The target was a Rap1a immunity protein domain-containing protein from Burkholderiaceae.

Target sequence: MSESEWDSVLTHIDSGNAAWVALVPKLAAGTDGGNSEDLGIGLAYALPKNPKAVLQAIDPDNGPVLGVSRVCSAPFIEDTVKDIPAYIKRAKVALSKVRDPSLQDVKKACLAELAKP

Starting nanobody, numbered sequentially along the chain: EVQLVESGGGVVQPGGSLRLSCAASGFAISDLTMYWYRQAAGIERELIASIRGGGITKYVDSVKGRFTISRDNSENTMYLQMNSLRAEDTGLYYCAVLYYSNYKWIAVWGQGTLVTVSS

Co-folded model of the target and the binder:
């Protein structure tokens, strides 16, 4: 996959596009190294925009890439998001609206991760 | 201990070039997203370039076409090639990385290297 094609894929994931976020676990199985890190960061960008899709894409069997500690840890540095505390507040609010019973365990874990200092 | 050390700053005339280096120790840079920031006097430091773990580079509009971020994994060093320098490029240049340790992301910053563009 070319760099420009990868950039396009990441742009869709970062935006919270449900179809693209749902593909992340399959994409992760085919990636290694820095491309795998890009997918985890992409889910973090998507989290306040489409929390249900992101929670569905979290994969405890691929914890180093798609685990709660990667996706829900606000993996940002200044100016990559406007304001990290504001991002965390938006993510928590978005997560609070997820009602799907099958997602409540991962939602709780994600909220706990966001609460860490 | 994880550490970033910038070098290569100096005084240069407008239109000139400089190459900044950001040497990492205590961790490998090959899979990490790394960043260049600059801070002019009296201004908050600003992100100017990034290189993602997969190699994708991004730039702010004010440096596009003039600055190139790159990395050499064998030297564990990131670079910023700065061409066609202007007076407004004057400032302290920092490199940064998000490093994952002890179940959290830690921002690691270099000390900064000074670039002065003046005649």
């Amino acid at each position: 996959m070319s760099e420009s094609e990868w950039d396009s894929v990441l742009t869709h994931i970062d935006s919270g596009n449900a179809a693209w976020v749902a593909l992340v676990p399959k994409l992760a199985a085919g990636t290694d190294g820095g491309n795998s890190e890009d997918l985890g960061i992409g889910l973090a960008y998507a989290l306040p925009k489409n929390p249900k899709a992101v929670l569905q894409a979290i994969d405890p069997d691929n914890g180093p890439v798609l685990g709660v500690s990667r996706v829900c840890s606000a993996p940002f540095i200044e100016d990559t998001v406007k304001d990290i505390p504001a991002y965390i507040k938006r993510a928590k609010v978005a997560l609070s609206k997820v009602r799907d019973p099958s997602l409540q365990d991962v939602k709780k874990a994600c909220l706990a991760e966001l609460a860490k200092p | 201990e994880v550490q970033l050390v910038e070098s290569g700053g100096g005084v240069v005339q407008p239109g000139g070039s400089l190459r900044l280096s950001c040497a990492a120790s205590g961790f490998a840079i090959s899979d990490l997203t790394m960043y260049w920031y600059r801070q002019a006097a009296g201004i908050e430091r600003e992100l100017i370039a990034s290189i993602r773990g997969g190699g994708i580079t991004k730039y702010v509009d004010s440096v596009k076409g003039r600055f190139t971020i790159s990395r050499d994994n064998s030297e564990n060093t990131m670079y910023l090639q700065m061409n066609s320098l202007r007076a407004e490029d004057t400032g302290l240049y920092y490199c940064a990385v998000l490093y994952y340790s002890n179940y959290k992301w830690i921002a690691v910053w270099g000390q900064g290297t000074l670039v002065t563009v003046s005649s």

All structures and binding effects described here were computed, not measured.

The first variant, R52->Y in CDR2, was predicted to bind more weakly than the starting nanobody. Arginine had formed salt bridges with the target's D14 and D38 and a hydrogen bond to the D38 backbone. The tyrosine variant could not be placed reliably, but losing a positive charge beside these acids was a likely cause.

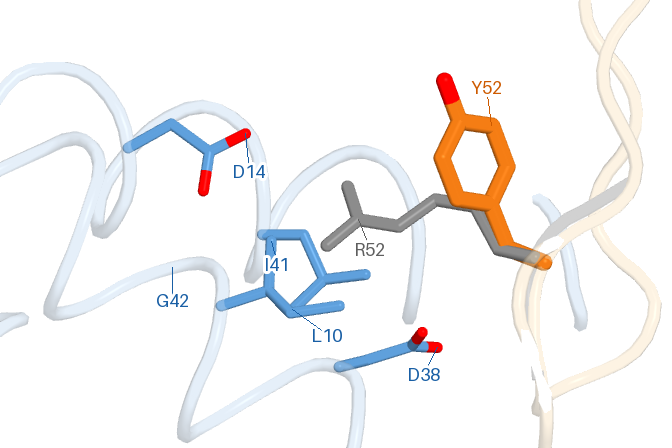
R52->Y laid onto the earlier pose, with the old side chain in gray, the new one in orange and target residues including D14 and D38 in blue. The close-ups each come from a single predicted structure, whose polar contacts are dashed; a bond that most other predictions lack is treated as absent in the text.

Together, I56->L + W105->N were expected to help, and this variant became the parent for the next swaps. In CDR2, isoleucine had touched the target's E3, W6 and D7, whereas leucine lay against D7 and L10. In CDR3, asparagine kept tryptophan's contacts with the target's S73 and P75, while adding hydrogen bonds to R70 and the S73 backbone. This comparison alone could not divide the credit.

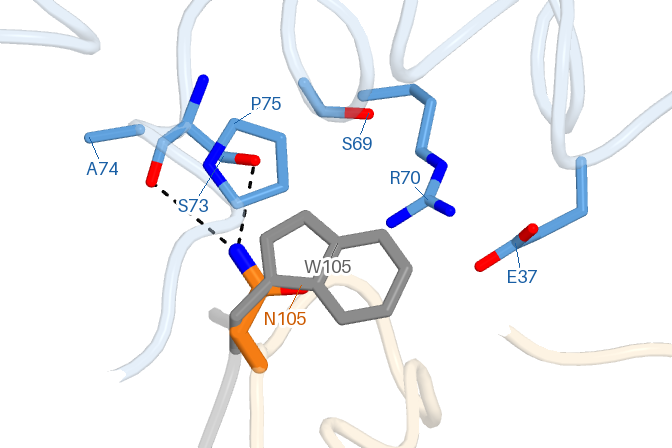
W105->N beside the target's R70, S73 and P75.

Y100->W in CDR3 left predicted binding about the same, so tyrosine stayed. It had hydrogen-bonded to the target's S69 and rested against R70. Tryptophan leaned on both, perhaps making up for the missing bond with its broader ring.

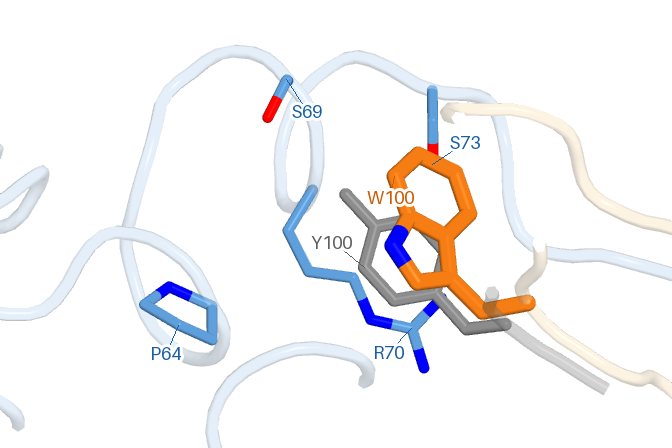
Y100->W near the target's S69 and R70.

In CDR1, L32->H was predicted to boost binding and was carried forward. Leucine had only grazed the target's E37, while histidine formed a hydrogen bond with it. A polar side chain was plausibly a better neighbor for that carboxylate than a hydrocarbon.

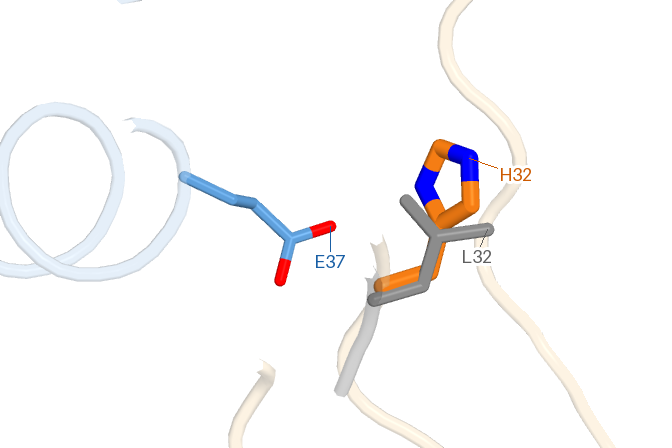
L32->H next to the target's E37.

The reversal L56->I was expected to hurt badly. Isoleucine still touched the target's D7 but no longer reached L10, and the binder's R52 lost its packing against the target's I41. Leucine branches farther from the backbone, which may have suited the surface of this helix. The result suggested that leucine had mattered in the earlier double swap, and it remained in the parent.

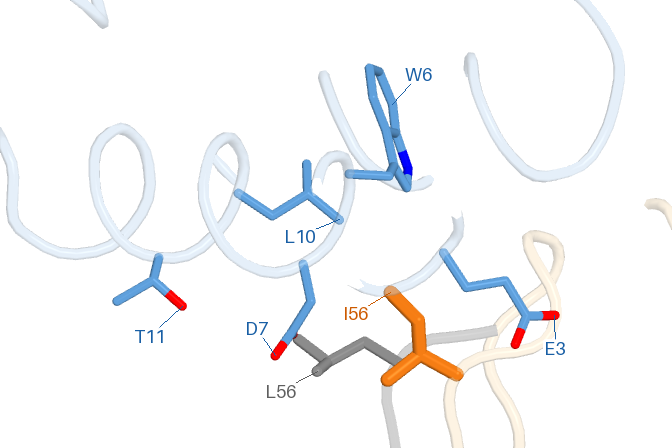
L56->I with the target's W6, D7 and L10.

With G53->Q in CDR2, the nanobody was predicted to bind much more weakly. Glycine's backbone had hydrogen-bonded to the target's D38. Glutamine bonded instead to the target backbone at G34, S36 and E37, while the binder's S30 lost its backbone bond to G34. Despite its new contacts, the side chain seemed to disturb a close fit.

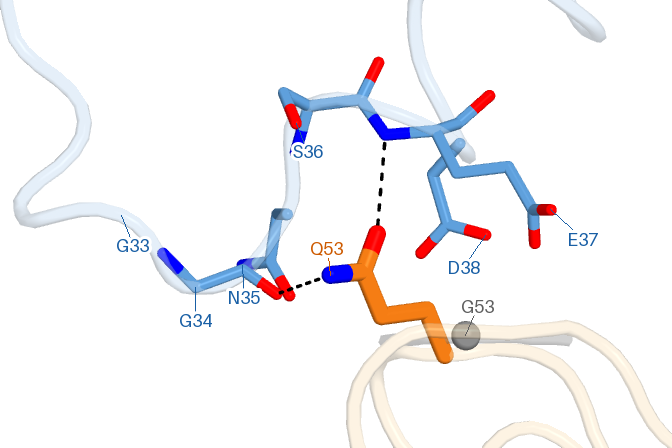
G53->Q along the target stretch from G33 to D38.

The CDR1 swap D31->H was predicted to diminish binding. Aspartate had made only glancing contact with the target's G33, G34 and E37. Histidine settled against G33, but the neighboring binder residue H32 lost its hydrogen bond to the target's E37, so the ring may have unsettled the loop.

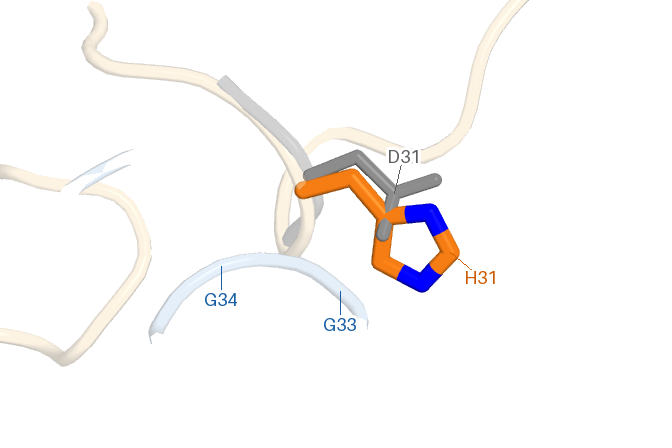
D31->H beside the target's G33 and G34.

A variant with T33->S, also in CDR1, was predicted to bind more tightly and became the new parent. Threonine and serine both hydrogen-bonded to the target's E37 through backbone and side chain. The swap removed only a methyl group, and the contacts did not explain the gain.

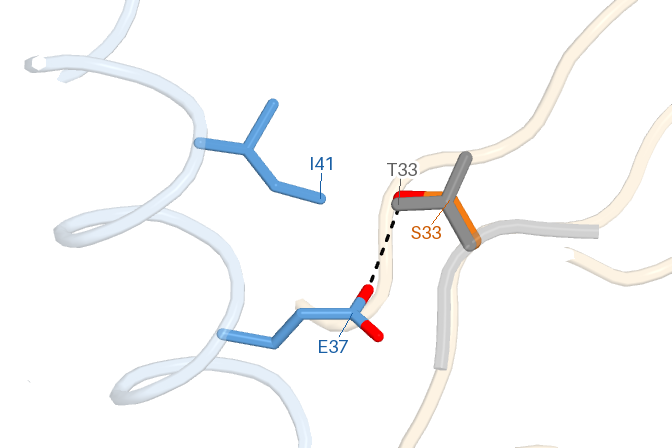
T33->S with the target's E37 and I41.

N105->Y made little difference to expected binding and was not kept. Asparagine had hydrogen-bonded to the target's R70 and S73. Tyrosine gave up S73 but retained the bond to R70 and laid its ring against R70 and P75, apparently an even trade.

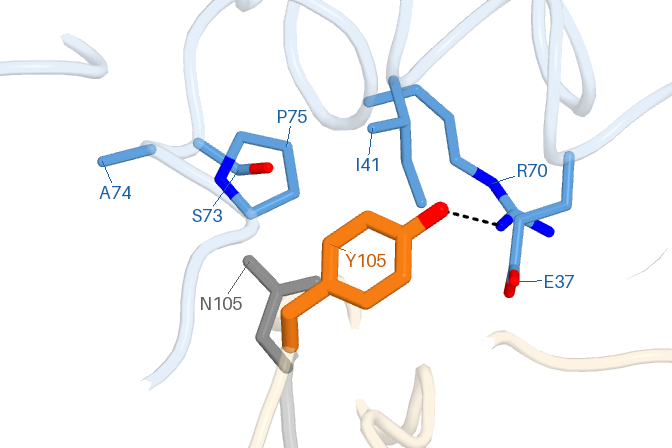
N105->Y among the target's R70, S73 and P75.

Much weaker binding was predicted for R52->I. In the parent, arginine paired its charged tip with the target's D14 and D38 while lying against L10, I41 and Y45. No trustworthy pose emerged for the variant, but a short, uncharged side chain could hardly have filled both roles.

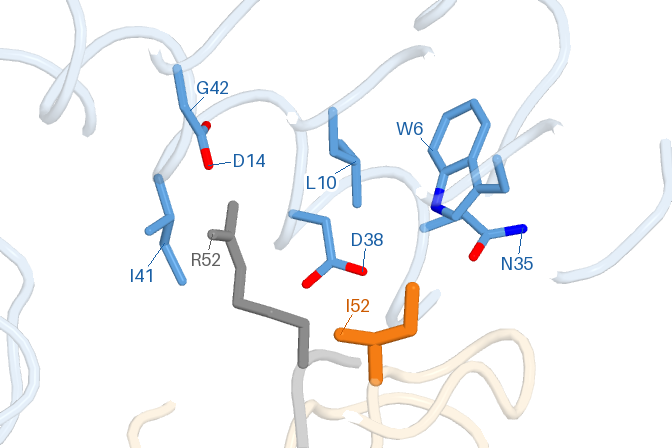
R52->I amid the target's L10, D14, D38 and I41.

H32->N was expected to be roughly neutral, and histidine stayed. Asparagine only brushed the target's E37, where histidine had made a hydrogen bond, while the backbone of the binder's G53 and G54 gained bonds to the target's E37 and G34. Those may have compensated, or polarity at position 32 may have mattered more than that particular bond.

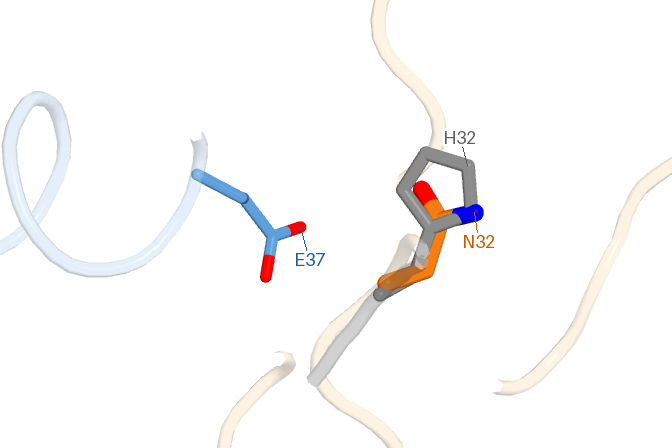
H32->N alongside the target's E37.

N105->V was predicted to diminish binding sharply. The modelled complex was too uncertain for its contacts to be read. Valine's side chain, however, cannot form hydrogen bonds, whereas tryptophan, asparagine and tyrosine had each bonded to the target's R70, S73 or both. That may have been the missing ingredient.

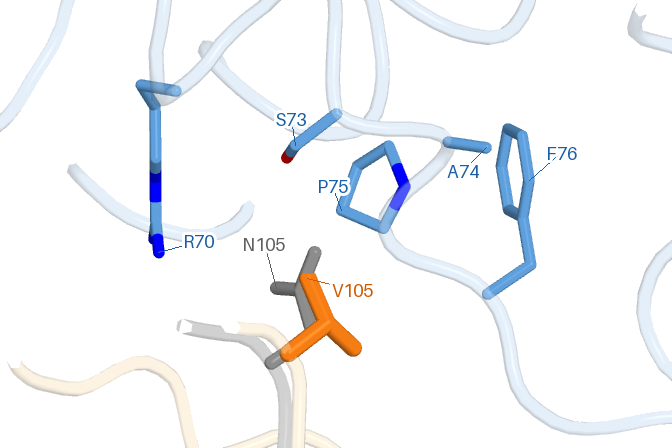
N105->V near the target's R70, S73 and P75.

Tried again on the parent that now carried S33, D31->H was still expected to hurt. Aspartate's light touch again gave way to packing against the target's G33, and the binder's H32 again lost its bond to the target's E37. The repeat supported the idea that histidine here disturbed its neighbor.

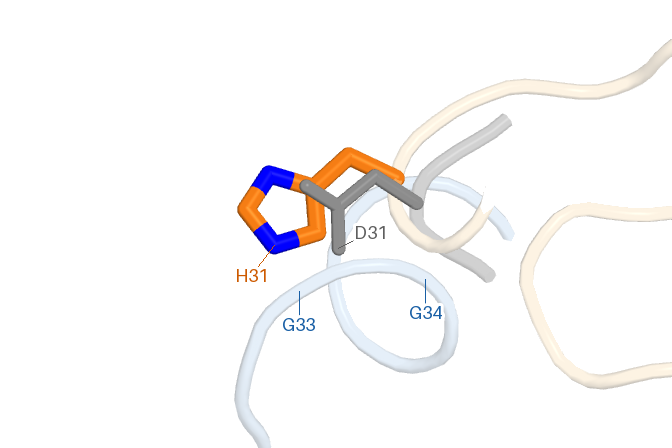
D31->H with the target's G33 and G34.

The CDR2 pair R52->K + G54->H gave a variant predicted to bind far more weakly. Lysine kept the positive charge but scarcely reached the target's D38, and arginine's salt bridges and packing disappeared. Histidine replaced glycine's backbone bond to D38 with a side-chain bond and touched the target's W6. Losing arginine was a likely cause, though histidine's share could not be separated.

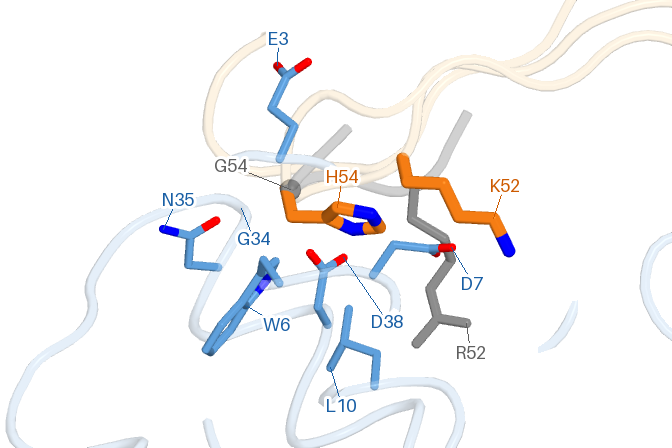
R52->K + G54->H near the target's W6, L10 and D38.

A large loss of binding was predicted for N105->P. Proline sat against the target's S73 and P75 without asparagine's hydrogen bonds, and the binder's Y100 switched its bond from the target's S69 to S73. As with valine, the lack of a polar group probably counted, and proline may also have constrained the loop.

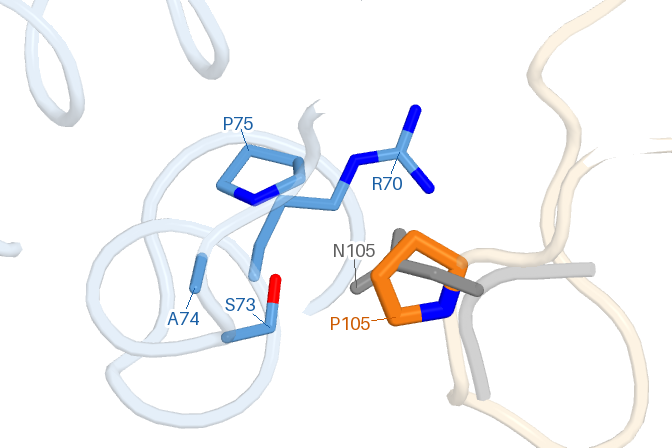
N105->P beside the target's R70, S73 and P75.

On the S33 parent, L56->I was again predicted to weaken binding, though less severely than before. Isoleucine touched the target's E3 and D7 instead of D7 and L10, and the binder's R52 lost contact with the target's L10 and I41. Both reversals suggested that leucine helped to seat this arginine.

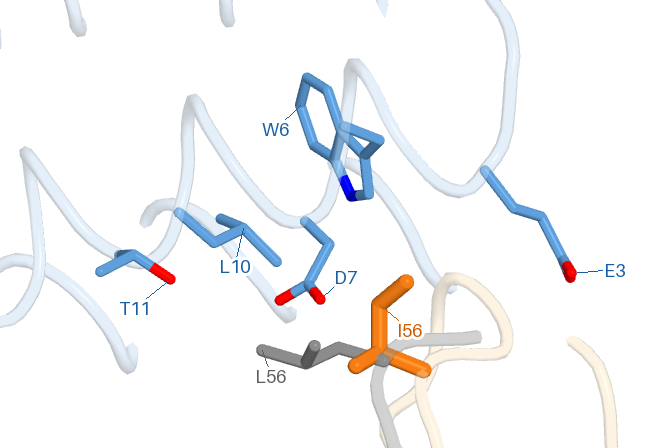
L56->I near the target's E3, D7 and L10.

S33->R + G54->Y was expected to hurt greatly. The new arginine traded serine's side-chain bond to the target's E37 for a salt bridge with D38 and contact with I41. Tyrosine rested against the target's N35, without glycine's backbone bond to D38. Meanwhile, the binder's R52 lost its salt bridge to the target's D14. The arginines may have competed for one site, but neither swap was tested alone.

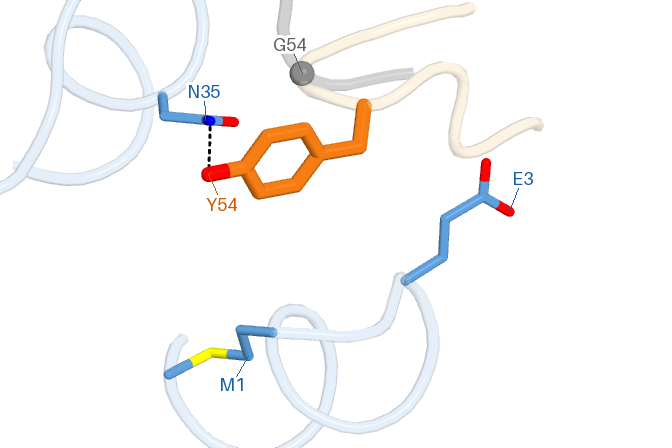
G54->Y by the target's M1, E3 and N35, with the old binder laid onto the new pose.

With L98->F in CDR3, the nanobody was predicted to bind far more weakly. Leucine had nestled against the target's P75 and F76. Phenylalanine is also hydrophobic, but its rigid ring may have been too large for the space; there was no dependable pose to confirm this.

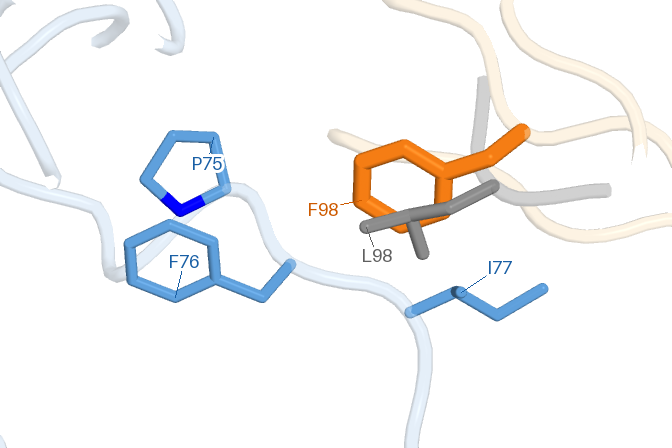
L98->F beside the target's P75, F76 and I77.

The best design overall carried L32->H + T33->S + I56->L + W105->N. It was predicted to bind much more tightly than the starting nanobody, with a confidently modelled interface.

Final sequence: EVQLVESGGGVVQPGGSLRLSCAASGFAISDHSMYWYRQAAGIERELIASIRGGGLTKYVDSVKGRFTISRDNSENTMYLQMNSLRAEDTGLYYCAVLYYSNYKNIAVWGQGTLVTVSS

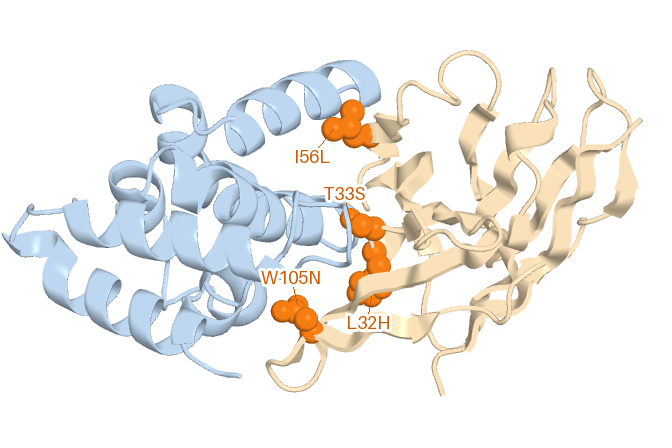
The final complex, with the target in pale blue, the binder in pale orange and the side chains that differ from the start as orange spheres.

Against this target's acidic helices, the predictions favored arginine at binder position 52, bridging the target's D14 and D38 while lying along L10, I41 and Y45. Around it, they preferred leucine over isoleucine at 56 and glycines at 53 and 54, whose backbones bonded to the target's D38. Facing the target's E37, they favored serine at 33 and a polar residue, histidine or asparagine, at 32.

In CDR3, the preferred choices were leucine at 98, tyrosine or tryptophan at 100, and asparagine or tyrosine at 105 to hydrogen-bond with the target's R70. The binder's Y35, Y37, R45, L47, A107 and W109 held the target loop from I77 to T80, although none was varied.

The predictions argued against replacing the binder's R52, adding bulk at 53 or 98, placing histidine at 31, or putting valine or proline at 105. Large residues at 54 were also suspect, but they appeared only in paired swaps.